Side-chain substitutions in a minibinder against an HPt domain

The target is an HPt domain-containing protein from Alphaproteobacteria, represented by this sequence: MPALESPLDLSAIKASYMVSLREDLSALEGLQSEVDFGFAEDRTYEELRRIAHVQAGNAATFGFSALGDVARAVDIDLSDKNRASEALLALLAAWREQLQRACQTY

The starting design is a 67-residue minibinder: MTAREFDELVDELGQRILDNARPDAPKEEVADRLMSFANFLAKLIDSPDLIERLYARFRELAQEVLQ

Predicted complex (target, then binder):
Amino acid sequence: MPALESPLDLSAIKASYMVSLREDLSALEGLQSEVDFGFAEDRTYEELRRIAHVQAGNAATFGFSALGDVARAVDIDLSDKNRASEALLALLAAWREQLQRACQTY
Amino acid sequence: MTAREFDELVDELGQRILDNARPDAPKEEVADRLMSFANFLAKLIDSPDLIERLYARFRELAQEVLQ
């Protein structure tokens, strides 16, 4: 059998996932600022939902179940509306807290 | 990494997703987790043939979950 060119292992996979989470945290801080200052547009909420959807699918696999749960709540909250609400703002704060915790664990 | 080693890693990761799912998780949620993870792994692989192999295996697992 021919040898594969790309070495892939659990440690490298986990490290790559952590890089993606740090990028997500930076993006979330910017997007949340748009919501907080009243500059959020449909694409602001669409991007928040996209990030949340991906984390909801993957976070528990890497041991971050609390992060995955809150990301799913954000994904669901934004499934039928693109607007700020008291509930969404609370979810975004909880999401940022869990994402910060996950990024500090590695 | 040999093709055999790749297949074994993919199977292990797929099984880890299945093992970590709650018993009462909706089947569609578990299948979505499999495909989301495949999308993530595909970004780490620079061989189109291995990417196709990855997706073929994860689609098979997702179909088994949905049945």

The site on the target has two neighboring parts. One is largely hydrophobic and runs from the loop residues Leu4 and Leu8 into a helix bearing Leu10, Ile13, Ser16 and Tyr17. The other is a helical surface formed by Ala56, Gly57, Asn58, Ala60, Thr61 and Phe62, with Arg72 nearby. The binder faces them with its first two helices.

All structures and outcomes here are computed, not measured. Each round alters the baseline, the best design so far, and is judged against it. Substituted residues always belong to the binder.

Round 1 makes Phe6→Met/Glu29→Trp. Phe6, in helix 1, has no steady contact with the target, while Glu29, in helix 2, lies against target Arg72. With this pair, predicted binding weakens sharply, and the starting design remains the baseline. The variant cannot be placed on the target with confidence. Replacing an acid beside an arginine with a bulky ring may be costly, but the two substitutions cannot be judged separately.

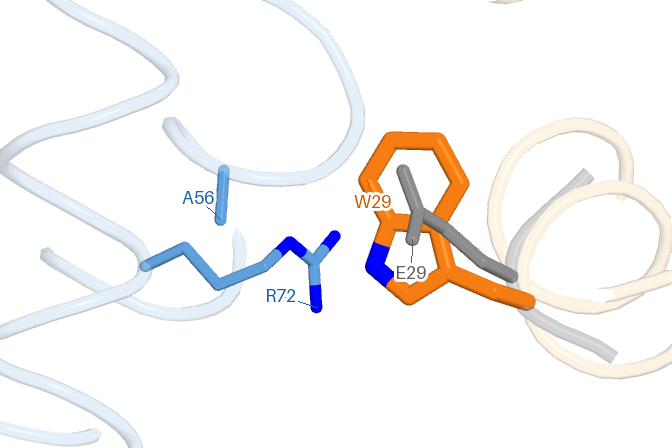
Glu29→Trp, overlaid on the baseline pose, with the old side chain in gray, the new one in orange and target Ala56 and Arg72 in blue. Here and below, any dashes link polar atoms that lie close in one sampled model; some don't hold up in repeat predictions, and the text doesn't count them.

Round 2 combines Phe6→Met/Arg33→Leu. Arg33, in helix 2, rests on target Gly57. The combination is predicted to be strongly unfavorable and is dropped. Again no reliable pose emerges. A branched leucine may fit the exposed backbone at glycine less well than a long, flexible arginine, although Met6, common to both rounds, could also be responsible.

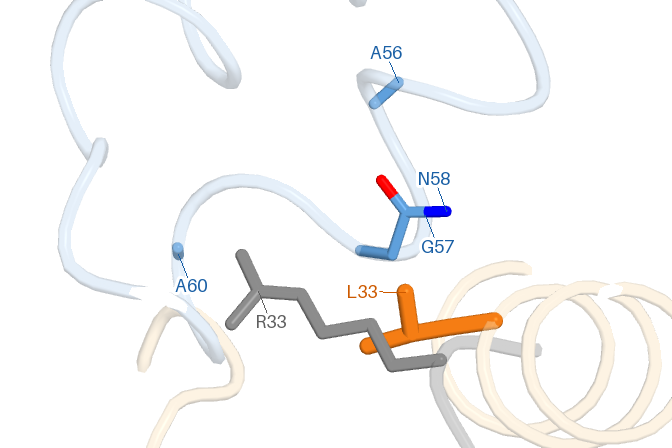
Arg33→Leu beside target Ala56, Gly57, Asn58 and Ala60.

Round 3 makes the single substitution Phe37→Met in helix 2. Phe37 packs against target Thr61 and Phe62 and has a backbone hydrogen bond to target Asn58. As a result of the change, predicted affinity increases greatly, and Met37 enters the baseline. Methionine keeps the same contacts, while binder Leu9 gains packing against target Asp9 and Ile13. The slimmer, more flexible side chain probably lets the whole binder settle more closely.

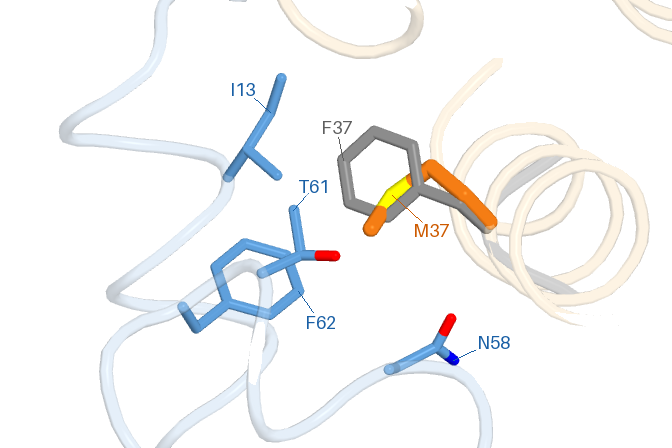
Phe37→Met among target Ile13, Asn58, Thr61 and Phe62.

Round 4 tests Asp32→Gln/Leu44→Gln, both in helix 2. Asp32 only grazes target His53, whereas Leu44 sits against target Ile13 and Ser16. The prediction flags affinity as down, so the baseline stands. Gln32 remains marginal, and Gln44 hydrogen-bonds to target Ser16 but gives up the leucine's packing. The new bond apparently does not repay the lost hydrophobic contact.

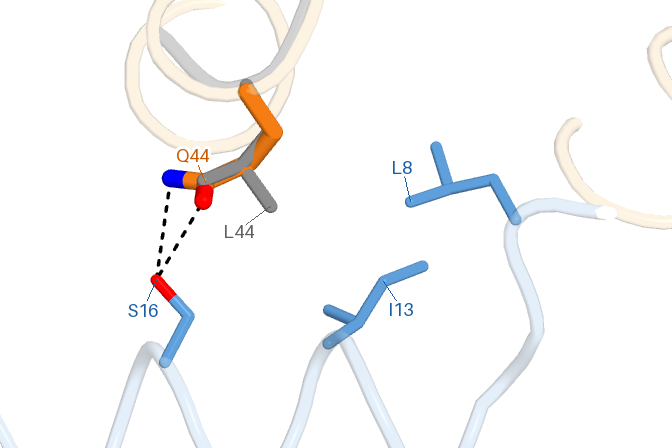
Leu44→Gln near target Leu8, Ile13 and Ser16.

Round 5 reverses a charge in helix 1 with Glu12→Lys. Glu12 leans on target Leu10. With lysine here, modelled binding holds about steady, and the substitution is not kept. Lys12 touches the same leucine, and binder Arg16 picks up target Thr61. The contact at position 12 probably uses the hydrocarbon stem that both side chains share.

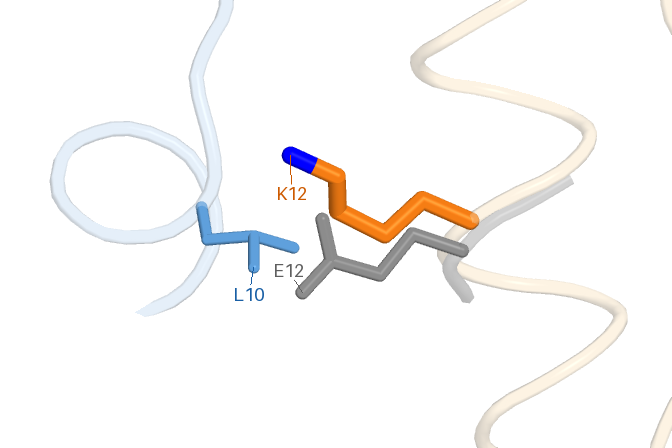
Glu12→Lys next to target Leu10.

Round 6 makes Ser36→Leu/Phe40→Ser in helix 2. Ser36 sits against target Gly57, and Phe40 spans target Ile13, Ser16, Tyr17 and Phe62. The computed effect is highly unfavorable, and neither change is retained. There is no trustworthy pose to inspect. Removing a ring that bridges both parts of the site is a plausible cause, as is crowding at position 36.

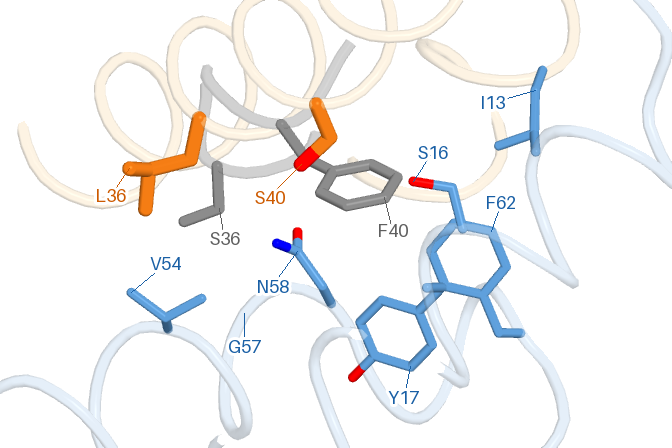
Ser36→Leu/Phe40→Ser with target Ile13, Ser16, Tyr17, Gly57 and Phe62.

Round 7 pairs Asp19→Glu/Ser36→His. Asp19, in helix 1, has no lasting target contact, and Ser36 meets target Gly57. As a result of these substitutions, expected affinity decreases, leaving the baseline unchanged. Glu19 also finds no partner. His36 leaves the glycine, packs against target His53 and Val54, and hydrogen-bonds to that histidine. A small residue may suit position 36 because it allows the helices to approach closely.

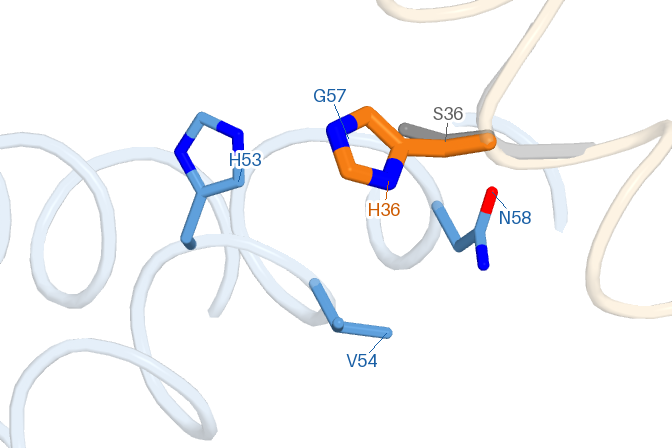
Ser36→His beside target His53, Val54, Gly57 and Asn58.

Round 8 introduces Leu9→Phe/Leu44→Val. Leu9, in helix 1, nestles among target Leu8, Asp9, Leu10 and Ile13, and Leu44 covers target Ile13 and Ser16. With both replaced, predicted binding weakens, so the leucines stay. Phe9 loses target Leu10, and Val44 scarcely reaches target Ser16. Binder Leu13 and Ile17 also lose target Leu10 and Thr61, respectively. The ring may push helix 1 outward, while valine seems too short.

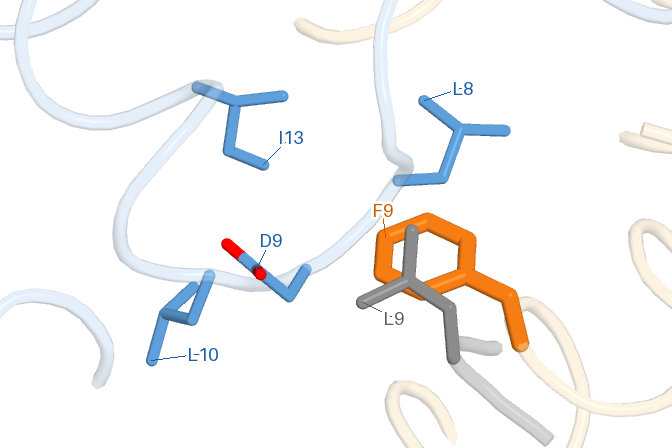
Leu9→Phe among target Leu8, Asp9, Leu10 and Ile13.

Round 9 tests Arg33→Thr/Met37→Gln. Arg33 lies on target Gly57, close to the like charge of target Arg72, and Met37 packs against target Thr61 and Phe62. The pair is predicted to be very unfavorable and is set aside. The binder takes a different pose, in which Thr33 hydrogen-bonds to target His53, and Gln37 to target Asn58 and the backbone of Val54. Glutamine is about as long as methionine, so its departure from the target's Thr61 and Phe62 suggests that nonpolar character matters here.

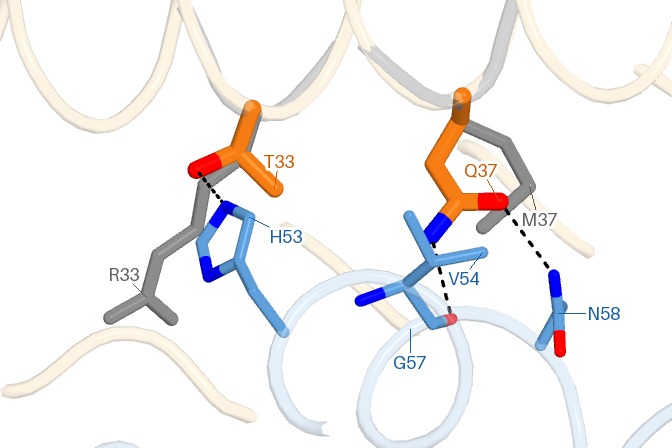
Arg33→Thr/Met37→Gln with target His53, Val54, Gly57 and Asn58, the old binder overlaid on the new pose.

Round 10 makes Met1→Trp in the binder's N-terminal loop, where methionine touches target Leu8. As a result, computed affinity decreases, and Met1 stays. Trp1 keeps that contact and adds target Pro7, so the contacts do not explain the loss.

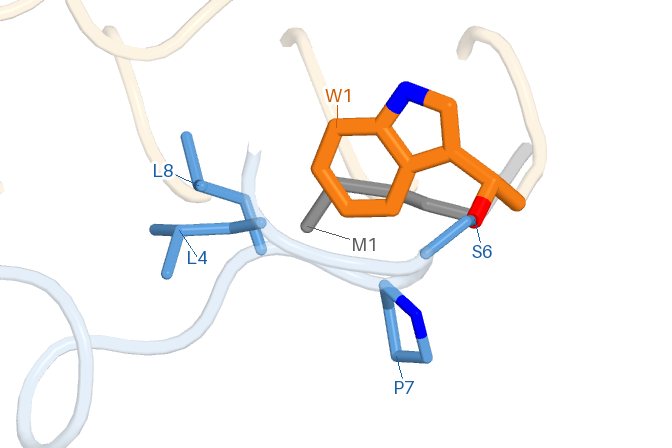
Met1→Trp near target Leu4, Ser6, Pro7 and Leu8.

Round 11 makes Phe6→Leu, at a position with no steady target partner. Predicted affinity registers as essentially flat, and the baseline keeps Phe6. Leu6 likewise stays clear of the target, although binder Leu9 loses its contacts with target Asp9 and Leu10. An aromatic ring appears unnecessary at position 6.

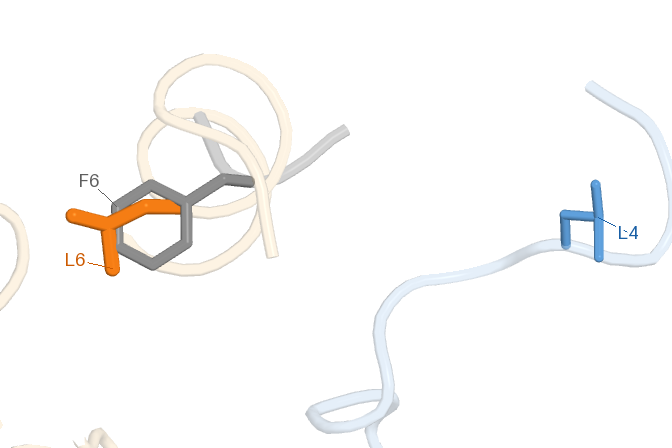
Phe6→Leu shown with target Leu4.

Round 12 combines Glu12→Phe/Met37→Val. Glu12 touches target Leu10, while Met37 reaches target Thr61 and Phe62 and makes the backbone hydrogen bond to Asn58. With these substitutions, modelled binding weakens greatly, and both are discarded. Phe12 still meets target Leu10. Val37 touches target Asn58 and Thr61 but loses Phe62 and the hydrogen bond, and binder Leu9 loses target Asp9. The short, branched valine is the likelier cause, though it is not tested alone.

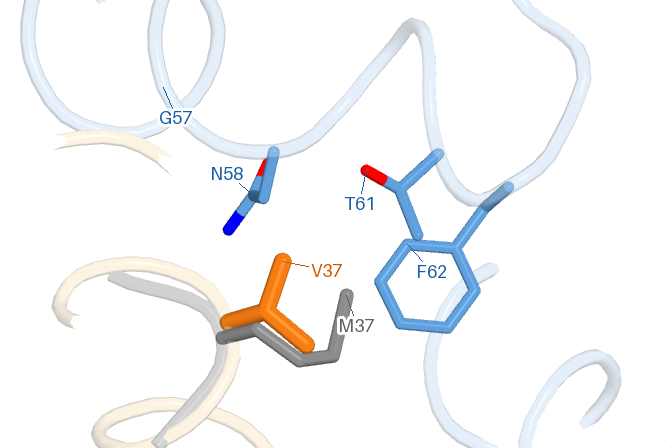
Met37→Val beside target Gly57, Asn58, Thr61 and Phe62.

Round 13 introduces Ile17→Val/Glu29→Arg. Ile17, in helix 1, rests on target Thr61, and Glu29 on target Arg72. The predicted effect is favorable, and both substitutions join the baseline. Val17 only brushes target Thr61, which binder Asn20 now contacts. Arg29 brings a like charge close to target Arg72, while binder Arg33 is no longer near it. A small rearrangement may be responsible, but these contacts do not clearly account for the gain.

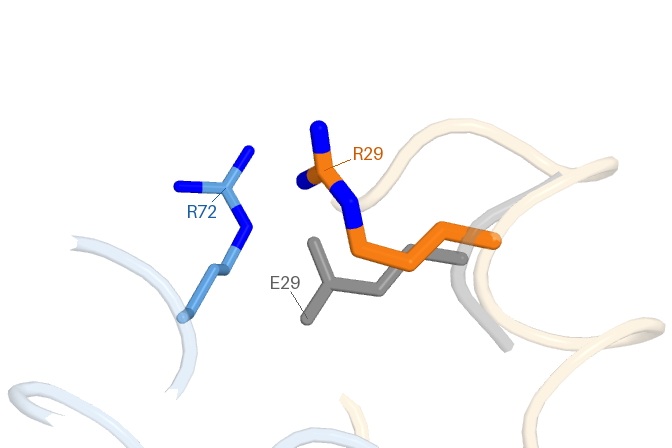
Glu29→Arg next to target Arg72.

Round 14 makes Arg33→His/Met37→Tyr, replacing the residues that cover target Gly57, Thr61 and Phe62. As a result of the pair, predicted affinity falls steeply, and the baseline stands. No dependable pose is found. Tyrosine may reintroduce the bulk that phenylalanine had at position 37, and histidine lacks the reach of arginine.

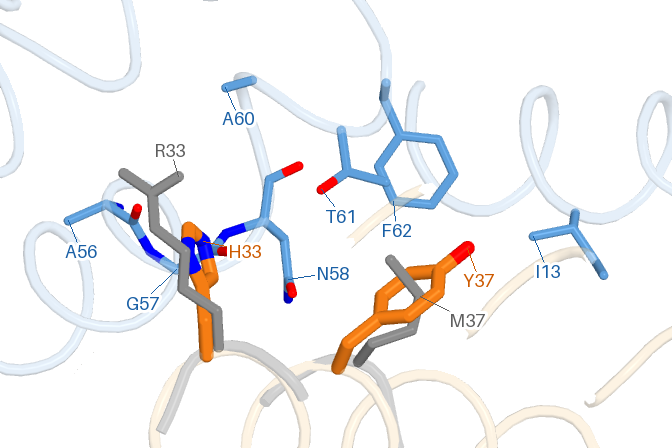
Arg33→His/Met37→Tyr, overlaid on the baseline pose, with target Gly57, Asn58, Thr61 and Phe62.

Round 15 tests Arg29→Trp/Leu41→Met. Arg29 lies near target Arg72, and Leu41, in helix 2, packs against target Ile13. With these changes, expected binding is far weaker, and neither is kept. The binder's placement is again uncertain. Both variants carrying Trp29 behave this way, which casts suspicion on the large ring without clearing Met41.

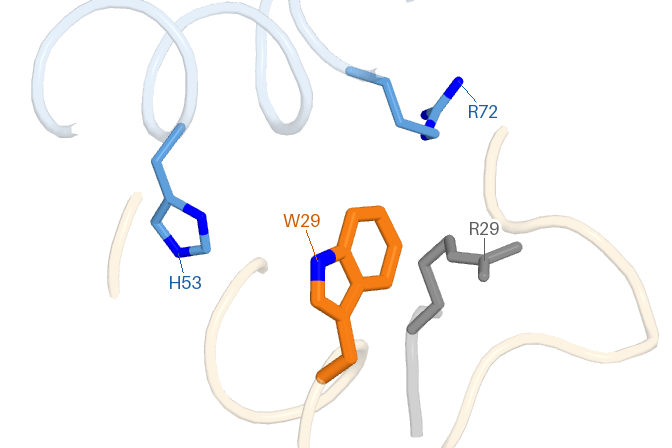
Arg29→Trp near target His53 and Arg72.

Round 16 makes Asn20→Ser in helix 1, where asparagine touches target Thr61. The prediction flags affinity as up, and binder Ser20 is carried forward. The serine sits against target Ala60, and binder Val17 regains target Thr61. Binder Arg29 and Arg33 now hydrogen-bond to the backbone of target Ala56 and Gly57, respectively. The smaller residue probably lets both helices move closer.

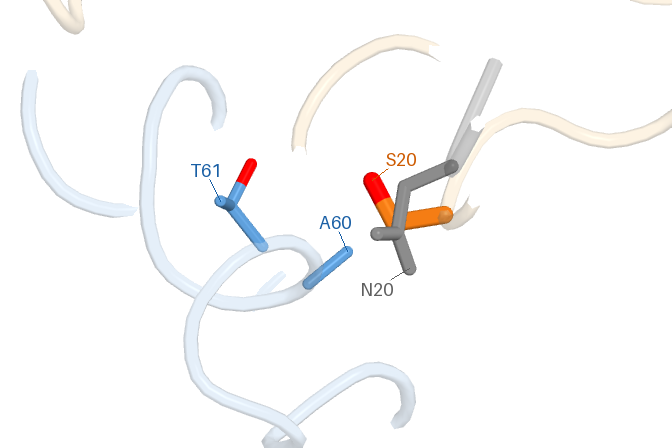
Asn20→Ser beside target Ala60 and Thr61.

Round 17 pairs Met1→Gln/Arg16→Met. In this baseline Met1 hardly touches target Leu8, and Arg16, in helix 1, lies on target Leu10. With the two substitutions, predicted binding improves, and both enter the baseline. Gln1 has no steady contact, and binder Ser36 loses a hydrogen bond to target Asn58, but Met16 reaches both target Leu10 and Thr61. This nonpolar bridge across the site may supply the gain, although a contribution from Gln1 cannot be excluded.

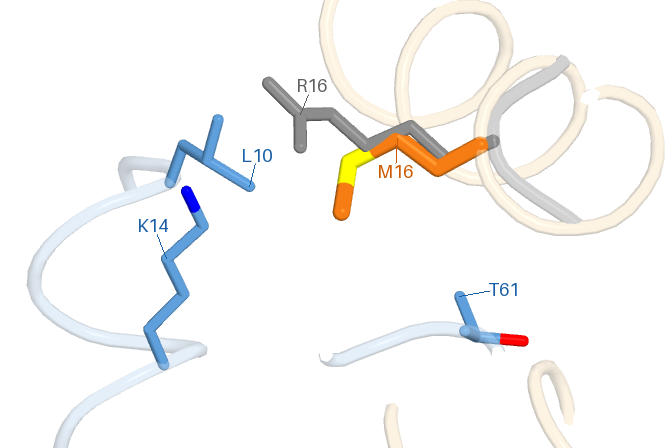
Arg16→Met with target Leu10, Lys14 and Thr61.

Round 18 makes Ser20→Leu, at the contact with target Ala60. The computed effect is unfavorable, and serine stays. Leu20 still touches the alanine, but binder Val17 loses target Thr61, and binder Arg29 and Arg33 lose their hydrogen bonds to the target backbone. These are the very contacts that came with serine, which supports the inference that a larger residue props the interface open.

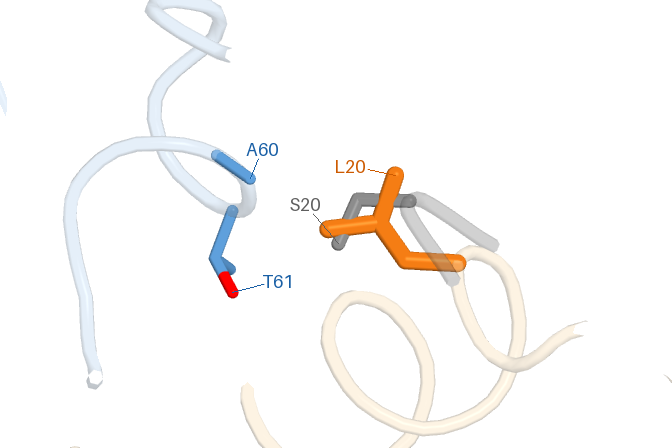
Ser20→Leu beside target Ala60 and Thr61.

The best design overall carries Met1→Gln/Arg16→Met/Ile17→Val/Asn20→Ser/Glu29→Arg/Phe37→Met. It is predicted to bind far better than the starting design, and its interface is modelled with confidence.

Its sequence is: QTAREFDELVDELGQMVLDSARPDAPKERVADRLMSMANFLAKLIDSPDLIERLYARFRELAQEVLQ

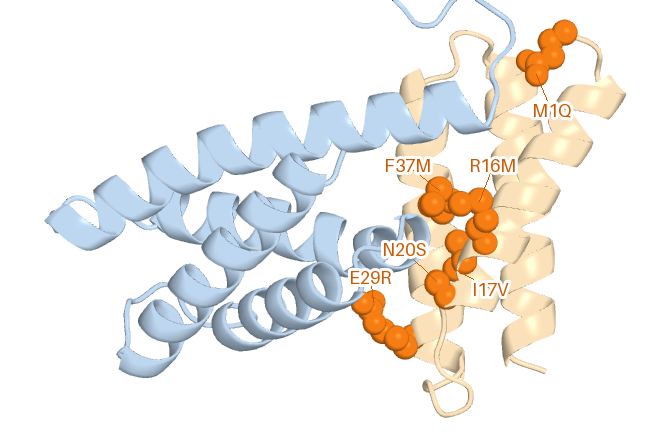
The final complex, with the target in pale blue, the binder in pale orange and the side chains that differ from the start as orange spheres.

Against this target, the predictions favor a nonpolar cover for the patch around target Leu8, Leu10 and Ile13, supplied by binder Leu9, Leu13, Leu41, Leu44 and Ile45. Binder Phe40 and Met16 link this part of the site to target Phe62 and Thr61. The clearest preference is at binder position 37, where flexible, nonpolar methionine does far better than phenylalanine. Variants with valine, glutamine or tyrosine there fare much worse, though each carries a second change.

Where the target presents the small residues Ala56, Gly57 and Ala60, the predictions favor a close approach, with serines at binder positions 20 and 36 and long arginines at 29 and 33 that can hydrogen-bond to the target backbone, even with target Arg72 nearby. They disfavor leucine at binder position 20 and tryptophan at position 1. On the weaker evidence of paired substitutions, they also disfavor added bulk at 9 and 36, tryptophan at 29, shorter residues at 33, and small or polar residues at 40 and 44. A new hydrogen bond is not expected to help when it comes at the cost of this close packing.